The target is the epsilon chain of a sodium-specific ATP synthase from Thermosediminibacteraceae, or possibly one domain of it. The binding site lies mostly on beta strands and mixes exposed backbone, aromatic rings and charged side chains. The binder is a 124-residue nanobody.

Target sequence: MTFRFIMFSPSGSVEHDVTKLILPGLEGDIGVLARHAPEIIALRAGRLKVLGNDFEEYYSVGTGLVKVLPRETTVITEYFKRDGA

Starting nanobody: QVQLQESGGGLEQAGDSLRLSCAASGLTSSKDDMGWFRQAPGKEREFVAYISGSSGGRYYTNSVKGRFTISRDNAKNTVYLQMNSLKPEDTAVYYCARYKDIRKVFEPAGVDYWGQGTQVTVSS

Predicted starting complex, target first:
Amino acid sequence: MTFRFIMFSPSGSVEHDVTKLILPGLEGDIGVLARHAPEIIALRAGRLKVLGNDFEEYYSVGTGLVKVLPRETTVITEYFKRDGA
Amino acid sequence: QVQLQESGGGLEQAGDSLRLSCAASGLTSSKDDMGWFRQAPGKEREFVAYISGSSGGRYYTNSVKGRFTISRDNAKNTVYLQMNSLKPEDTAVYYCARYKDIRKVFEPAGVDYWGQGTQVTVSS
Repeated sequence: MTFRFIMFSPSGSVEHDVTKLILPGLEGDIGVLARHAPEIIALRAGRLKVLGNDFEEYYSVGTGLVKVLPRETTVITEYFKRDGA
Repeated sequence: QVQLQESGGGLEQAGDSLRLSCAASGLTSSKDDMGWFRQAPGKEREFVAYISGSSGGRYYTNSVKGRFTISRDNAKNTVYLQMNSLKPEDTAVYYCARYKDIRKVFEPAGVDYWGQGTQVTVSS
């Protein structure tokens, strides 16, 4: 099951339909799937992993906040950059 | 070698919509990372939108988010930019791009092939 992932920074935004996120939460890495209960998560600087049916993508992110809803997760961060390979 | 050909530019009124197309030919793949940049007179070429070849993830510069949509049709080897709610500040030459370095999505330096450009002019 997919859900919408949106991420914002001052430089731009990204949109994905994804199956799972692994977020660098302040208290440790947090996995998010579809139908996750509503939650606000504090984001530490670190690596954010995005998974879909046929892909994996990685981002370096700054500190920020994450709003989790059952079908949509929104990240607001100081910066993000797509990691290569 | 890769050739990119933009089309669909024109003169529009503020609030109108326009769809740009970019046909790719040559040594290309449906997995290519593609995007759009624009250049207004006297300004540097700036990032507009990107679509990932592997994931279909889409990136936008903040000023176009919610108004512009990038998409692709792999059967036609074509990338589109749907531009809604046009504003005079969208006036520019729009360039199709293929990326060599996706770590530089927002920068022209990440691009290895450019199209010739198509003019979009929006009057108030």

Every structure and outcome here is computed, and none is measured. Numbering runs sequentially along each chain and follows no antibody scheme.

In the starting model, the nanobody's Arg58 and Tyr60 form backbone hydrogen bonds with the target's Glu15 and Ser13. CDR2 also meets the target's Val14, Phe55, Glu57, Tyr59 and Phe80, while CDR3 reaches Gly12, Phe80, Arg82 and Gly84. Each variant carries one or two swaps in the nanobody and is compared with the template, the best design so far.

The first variant, G57R in CDR2, scores far below the template. Gly57 only grazes the target's Glu15 and His16, and with arginine there the complex cannot be modelled reliably. Despite the acidic neighbour, there may be no room for so long a side chain.

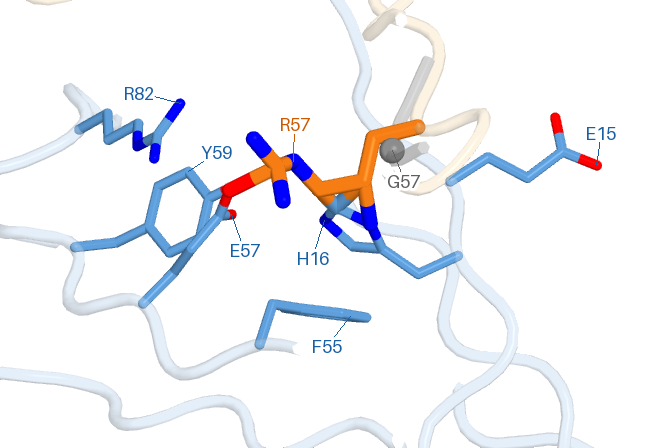
G57R near the target's Glu15, His16 and Glu57, with the old side chain gray, the new one orange and target residues blue. Throughout, dashed lines are the polar contacts of just the one model drawn; the text counts only contacts that most of the models share.

F106Q, in CDR3, scores about level with the template. Phe106 rests against the target's Gly12 and Phe80, whereas glutamine just brushes them and Ser11. The nanobody's Tyr59 gains contact with the target's Arg82. The ring at 106 seems dispensable, but nothing is gained and Phe106 stays.

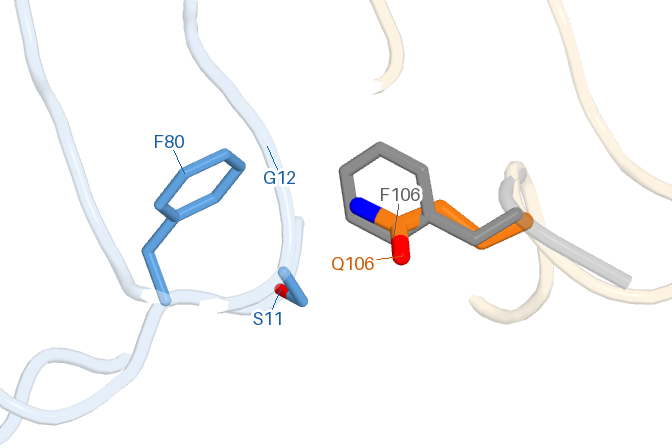
F106Q with the target's Ser11, Gly12 and Phe80.

R58N, in CDR2, scores far below the template. Arg58 pairs its backbone with that of the target's Glu15, and the asparagine version has no dependable placement. Asparagine has the same backbone groups, so that bond alone does not explain the drop.

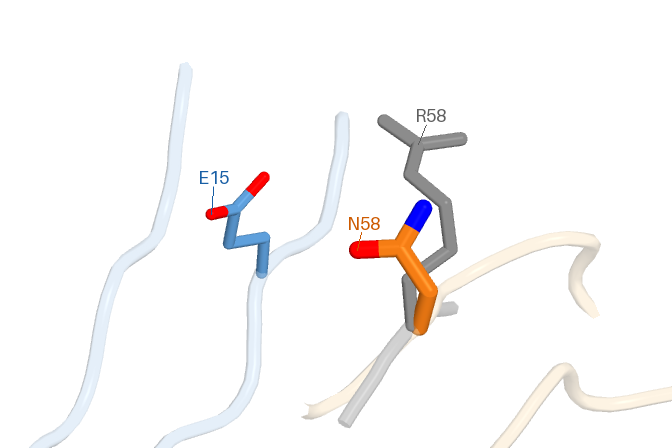
R58N, overlaid on the template's pose, beside the target's Glu15.

With R58F, the design lands far below the template. Phenylalanine generally suits a strand, yet the arrangement that joined position 58 to the target's Glu15 is no longer predicted with confidence. Strand preference is apparently not enough.

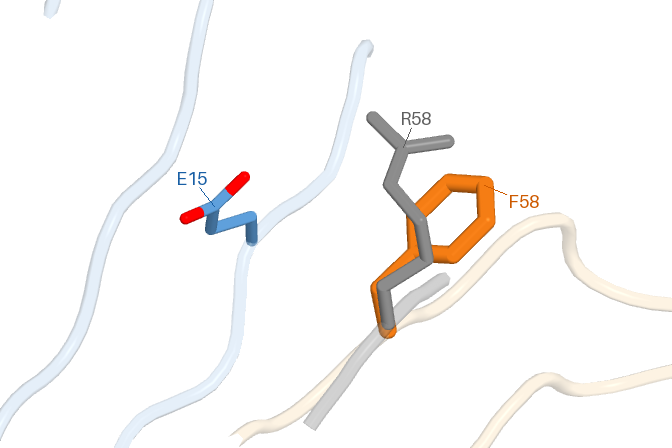
R58F and the target's Glu15, with the variant superimposed on the template's pose.

R58H also scores far below. Histidine is polar but shorter than arginine and mostly uncharged, and it gives no reliable complex. All three replacements give up a long, positive side chain near the target's Glu15, which may matter even though the modelled bond runs through the backbone.

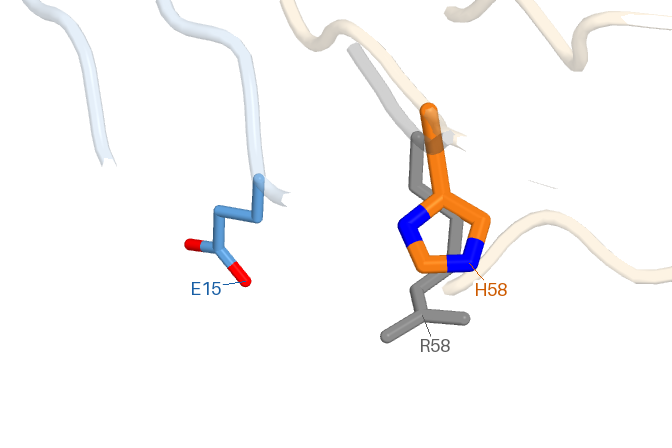
R58H next to the target's Glu15.

S52W, in CDR2, comes in far below the template. Ser52 hydrogen-bonds to the target's Glu57, while tryptophan leaves the binding arrangement uncertain. A large double ring probably overfills the serine's place.

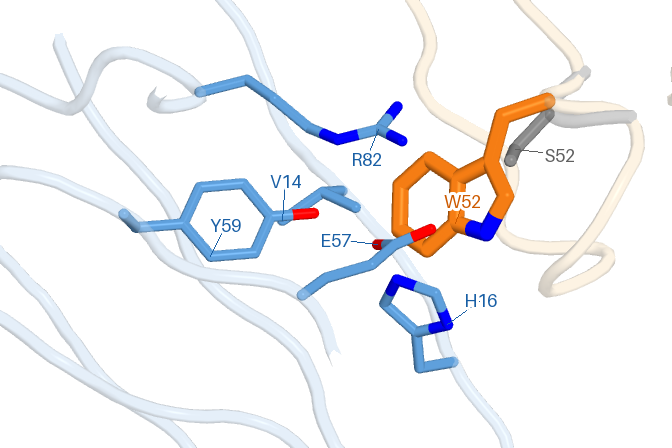
S52W, laid onto the template's pose, among the target's Val14, His16, Glu57, Tyr59 and Arg82.

G57L/F106I changes CDR2 and CDR3 together and scores far below the template. Glycine's light touch on the target's Glu15 and His16 and phenylalanine's contacts with Gly12 and Phe80 give way to an unreliable model. Crowding at 57 would fit the arginine result, but the two swaps cannot be separated.

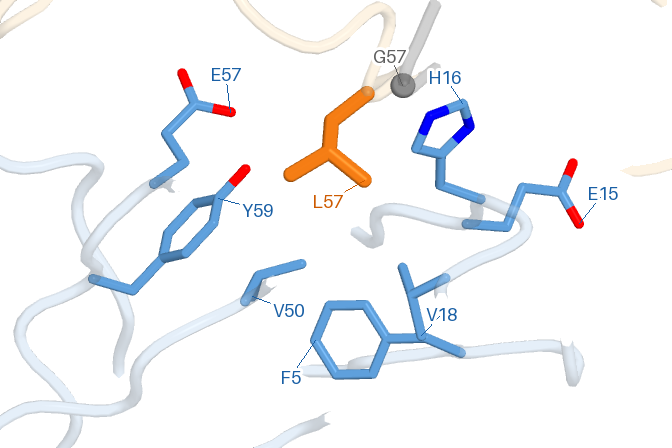
G57L with target residues including Glu15, His16, Glu57 and Tyr59.

R103G, in CDR3, scores roughly even with the template. Arg103 lies against the target's Gly84, and glycine merely skims Lys81 and Arg82. Removing the whole side chain costs little, suggesting a minor role. The template keeps its arginine.

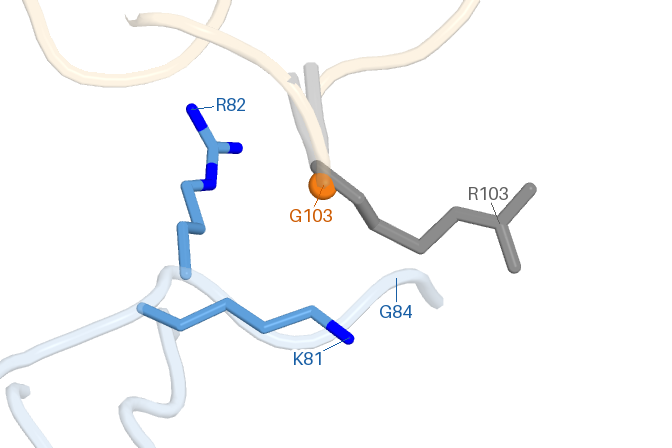
R103G near the target's Lys81, Arg82 and Gly84.

S55N, in CDR2, falls far below the template. Ser55 touches the target's Phe55 and hydrogen-bonds to its Glu57, but asparagine yields no trustworthy complex. An amide can donate hydrogen bonds too, so its longer reach or different shape may be the trouble.

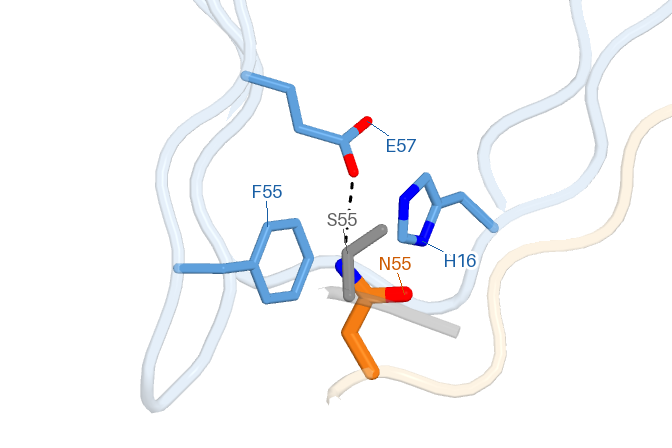
S55N beside the target's His16, Phe55 and Glu57.

F106Y scores below the template. Where phenylalanine sits against the target's Gly12 and Phe80, tyrosine makes only faint contact with Ser11, Gly12, Ser13 and Phe80. The nanobody's Lys65 also stops leaning on the target's Glu15. Since glutamine is tolerated, polarity alone is an unlikely cause, and the hydroxyl may make the rigid ring too long to settle.

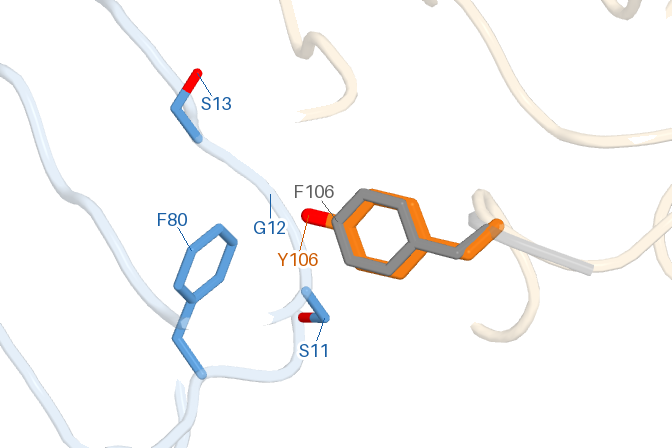
F106Y with the target's Ser11, Gly12, Ser13 and Phe80.

Y59F, in CDR2, scores above the template and takes its place. The nanobody's Tyr59 nestles against the target's Val14, Tyr59 and Phe80 and hydrogen-bonds to that tyrosine. Phenylalanine gives up the bond but keeps the ring contacts. This largely nonpolar patch seems to value the ring, and the hydroxyl may not repay the cost of leaving water.

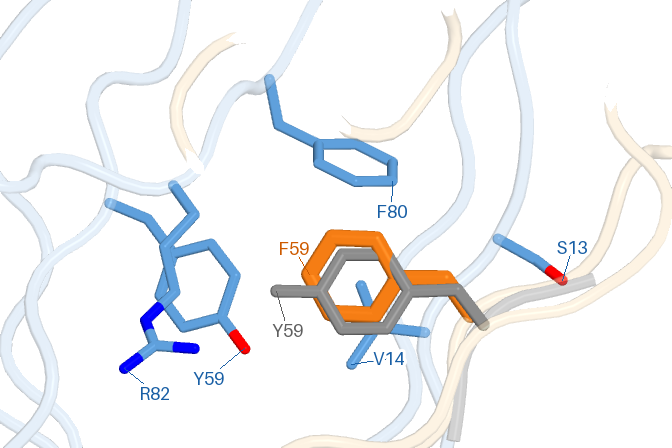
Y59F among the target's Ser13, Val14, Tyr59, Phe80 and Arg82.

R58N, now made alongside Phe59, scores far below the new template. The complex in which Arg58 pairs with the target's Glu15 again becomes uncertain, so the improved neighbour does not make up for losing arginine.

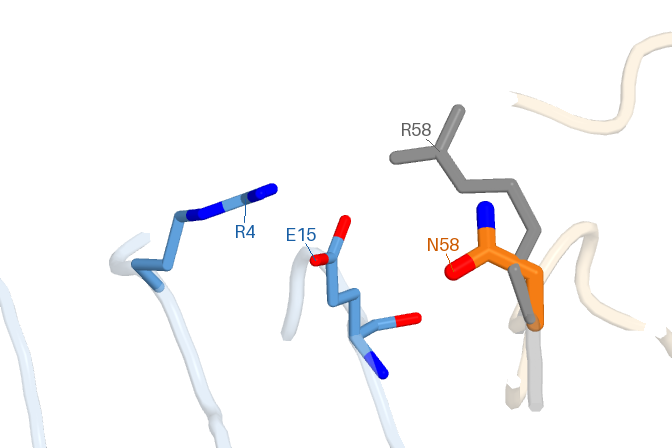
R58N, overlaid on the template's pose, near the target's Arg4 and Glu15.

D33Y/S52R, spanning CDR1 and CDR2, scores far below the template. Beforehand, Asp33 lies just within reach of the target's Arg82 and Ser52 bonds to its Glu57. Afterwards, no placement is convincing. The pair adds bulk, removes a negative charge and introduces a positive one near Arg82, any of which could contribute.

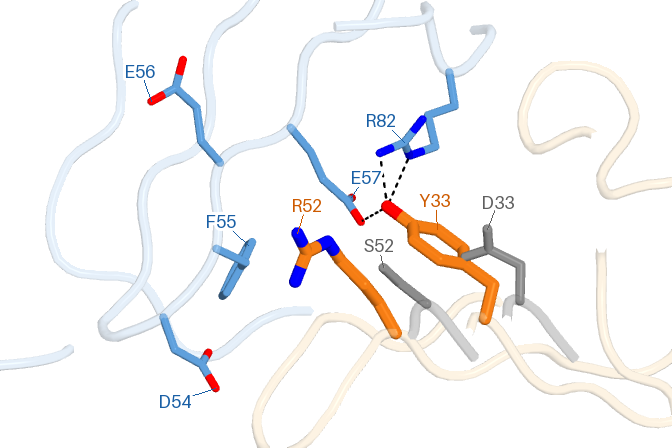
D33Y/S52R with target residues including Phe55, Glu57 and Arg82.

I102K, in CDR3, scores above the template and is carried forward with Phe59. Isoleucine touches the target's Arg82, and lysine touches both Arg82 and Gly84, although it brings like charges close together. The nanobody's Ser55 loses a hydrogen bond to the target's His16, and Lys65 loses some contact with Ser13 and Glu15. A flexible chain may suit this spot, but the contacts do not clearly explain the gain.

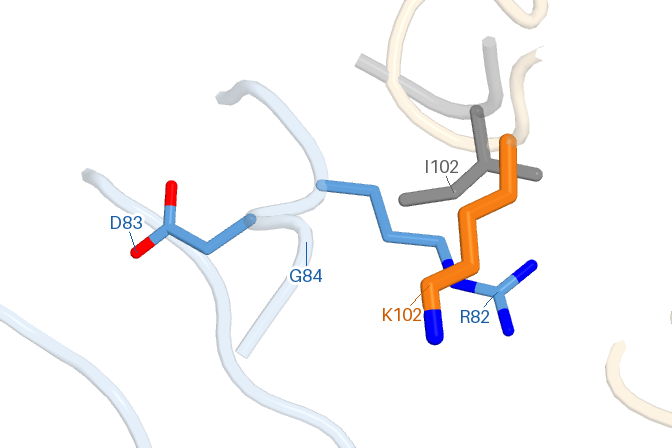
I102K beside the target's Arg82, Asp83 and Gly84.

F59N drops far below the template. Phenylalanine fits against the target's Val14, Tyr59 and Phe80, which the smaller, polar asparagine scarcely reaches. The nanobody's Lys102 and Phe106 also lose contact with the target's Arg82 and Gly12, respectively. New contacts from its Tyr50, Ser55 and Arg103 do not compensate, supporting the idea that position 59 needs a ring.

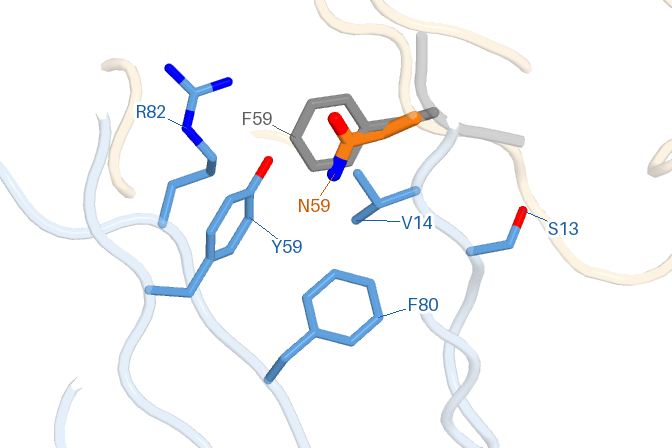
F59N with the target's Ser13, Val14, Tyr59, Phe80 and Arg82.

S52V/G57A, both in CDR2, scores above the template, and both swaps join Phe59 and Lys102. Position 52 trades its hydrogen bond to the target's Glu57 for contact with Arg82, while alanine's methyl group settles against His16, which glycine only grazed. The nanobody's Tyr50, Phe59 and Val105 also close in on Arg82, though Ser55 loses some contact with the target's Glu57 and Lys65 leaves its Phe8. Small nonpolar additions plausibly tighten the fit, but neither swap can be credited alone.

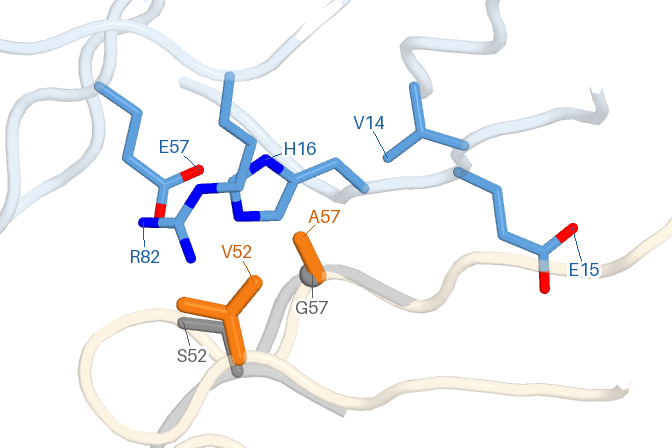
S52V/G57A among the target's Val14, Glu15, His16, Glu57 and Arg82.

A57I scores far below this template. Isoleucine keeps alanine's contact with the target's His16 and extends to its Phe55 and Glu57. The nanobody's Lys65 regains the target's Phe8, but Tyr60 no longer rests on Glu15. Touching more residues does not help here, perhaps because the extra bulk disturbs the paired strands.

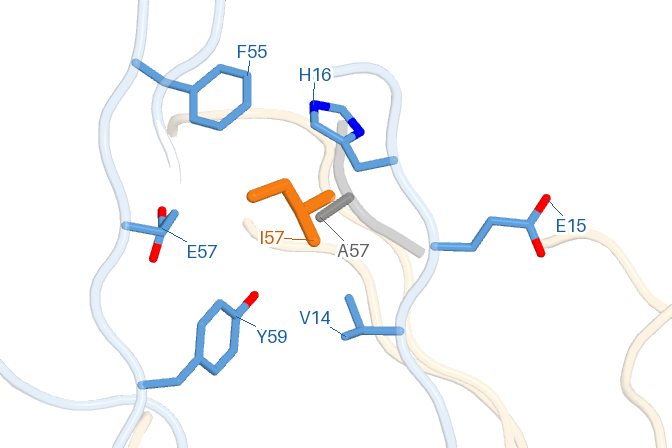
A57I with target residues including Glu15, His16, Phe55 and Glu57.

A57V likewise ends up far below the template. Valine meets the target's His16 as alanine does, but the nanobody loses Tyr60's contact with Glu15, Ser55's hydrogen bond to Glu57 and Asn62's bond to the Pro10 backbone. Even two extra carbons appear too much, consistent with every larger residue tried at 57.

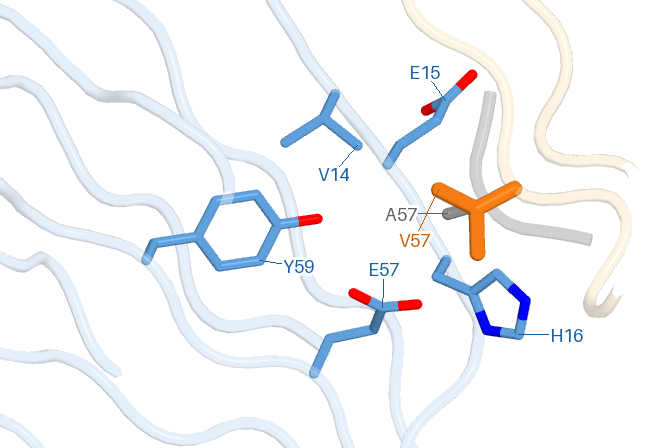
A57V near the target's Val14, Glu15, His16, Glu57 and Tyr59.

S55T scores about the same as the template, which keeps serine. Threonine gives up the hydrogen bond to the target's Glu57, forms a backbone-mediated one with His16, and touches His16, Phe55 and Glu57. The nanobody's Lys65 gains contact with the target's Phe8, while Tyr50 loses some with Arg82. A compact hydroxyl-bearing residue seems acceptable here where asparagine is not.

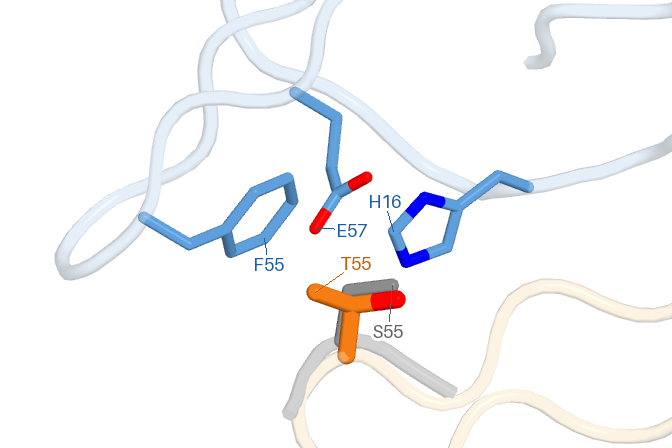
S55T beside the target's His16, Phe55 and Glu57.

The best design overall is S52V/G57A/Y59F/I102K. It scores far above the starting nanobody and has a confidently predicted interface, in which Asp33 now forms a salt bridge with the target's Arg82.

Final nanobody: QVQLQESGGGLEQAGDSLRLSCAASGLTSSKDDMGWFRQAPGKEREFVAYIVGSSGARFYTNSVKGRFTISRDNAKNTVYLQMNSLKPEDTAVYYCARYKDKRKVFEPAGVDYWGQGTQVTVSS

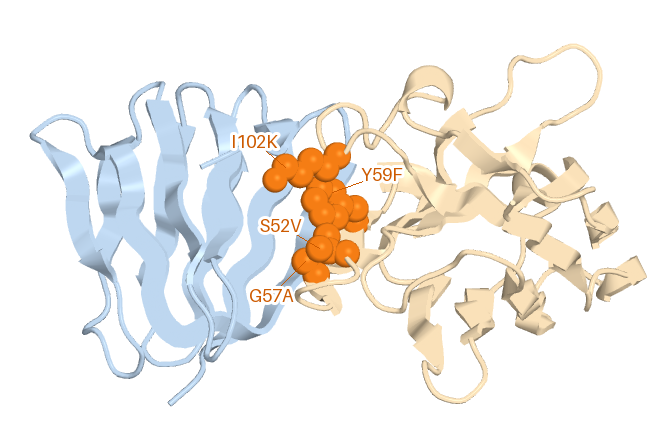
The whole final complex, with the target pale blue, the nanobody pale orange and the side chains that differ from the start as orange spheres.

The predictions favor a binder that lies closely along the target's strand from Ser13 to Glu15. The nanobody's Arg58 and Tyr60 supply the backbone pairing, supported by Asn62's bonds to the target's Ser9 and Pro10 backbone and Lys65's salt bridge to Glu15. Position 58 is best left as arginine. Position 59 wants an aromatic ring against the target's Val14, Tyr59 and Phe80, preferably phenylalanine.

Nearby nanobody positions do best when small: valine at 52 together with alanine at 57, and serine or threonine at 55. The target's Arg82 is surrounded by the nanobody's Asp33, Tyr50, Val52, Phe59, Lys102 and Val105, and lysine is preferred to isoleucine at 102 despite its charge. Elsewhere CDR3 is more forgiving, accepting glycine at 103 or glutamine at 106. The changes to avoid, on these predictions, are anything larger than alanine at 57, very bulky residues at 52, asparagine at 55 or 59, loss of Arg58, and tyrosine at 106.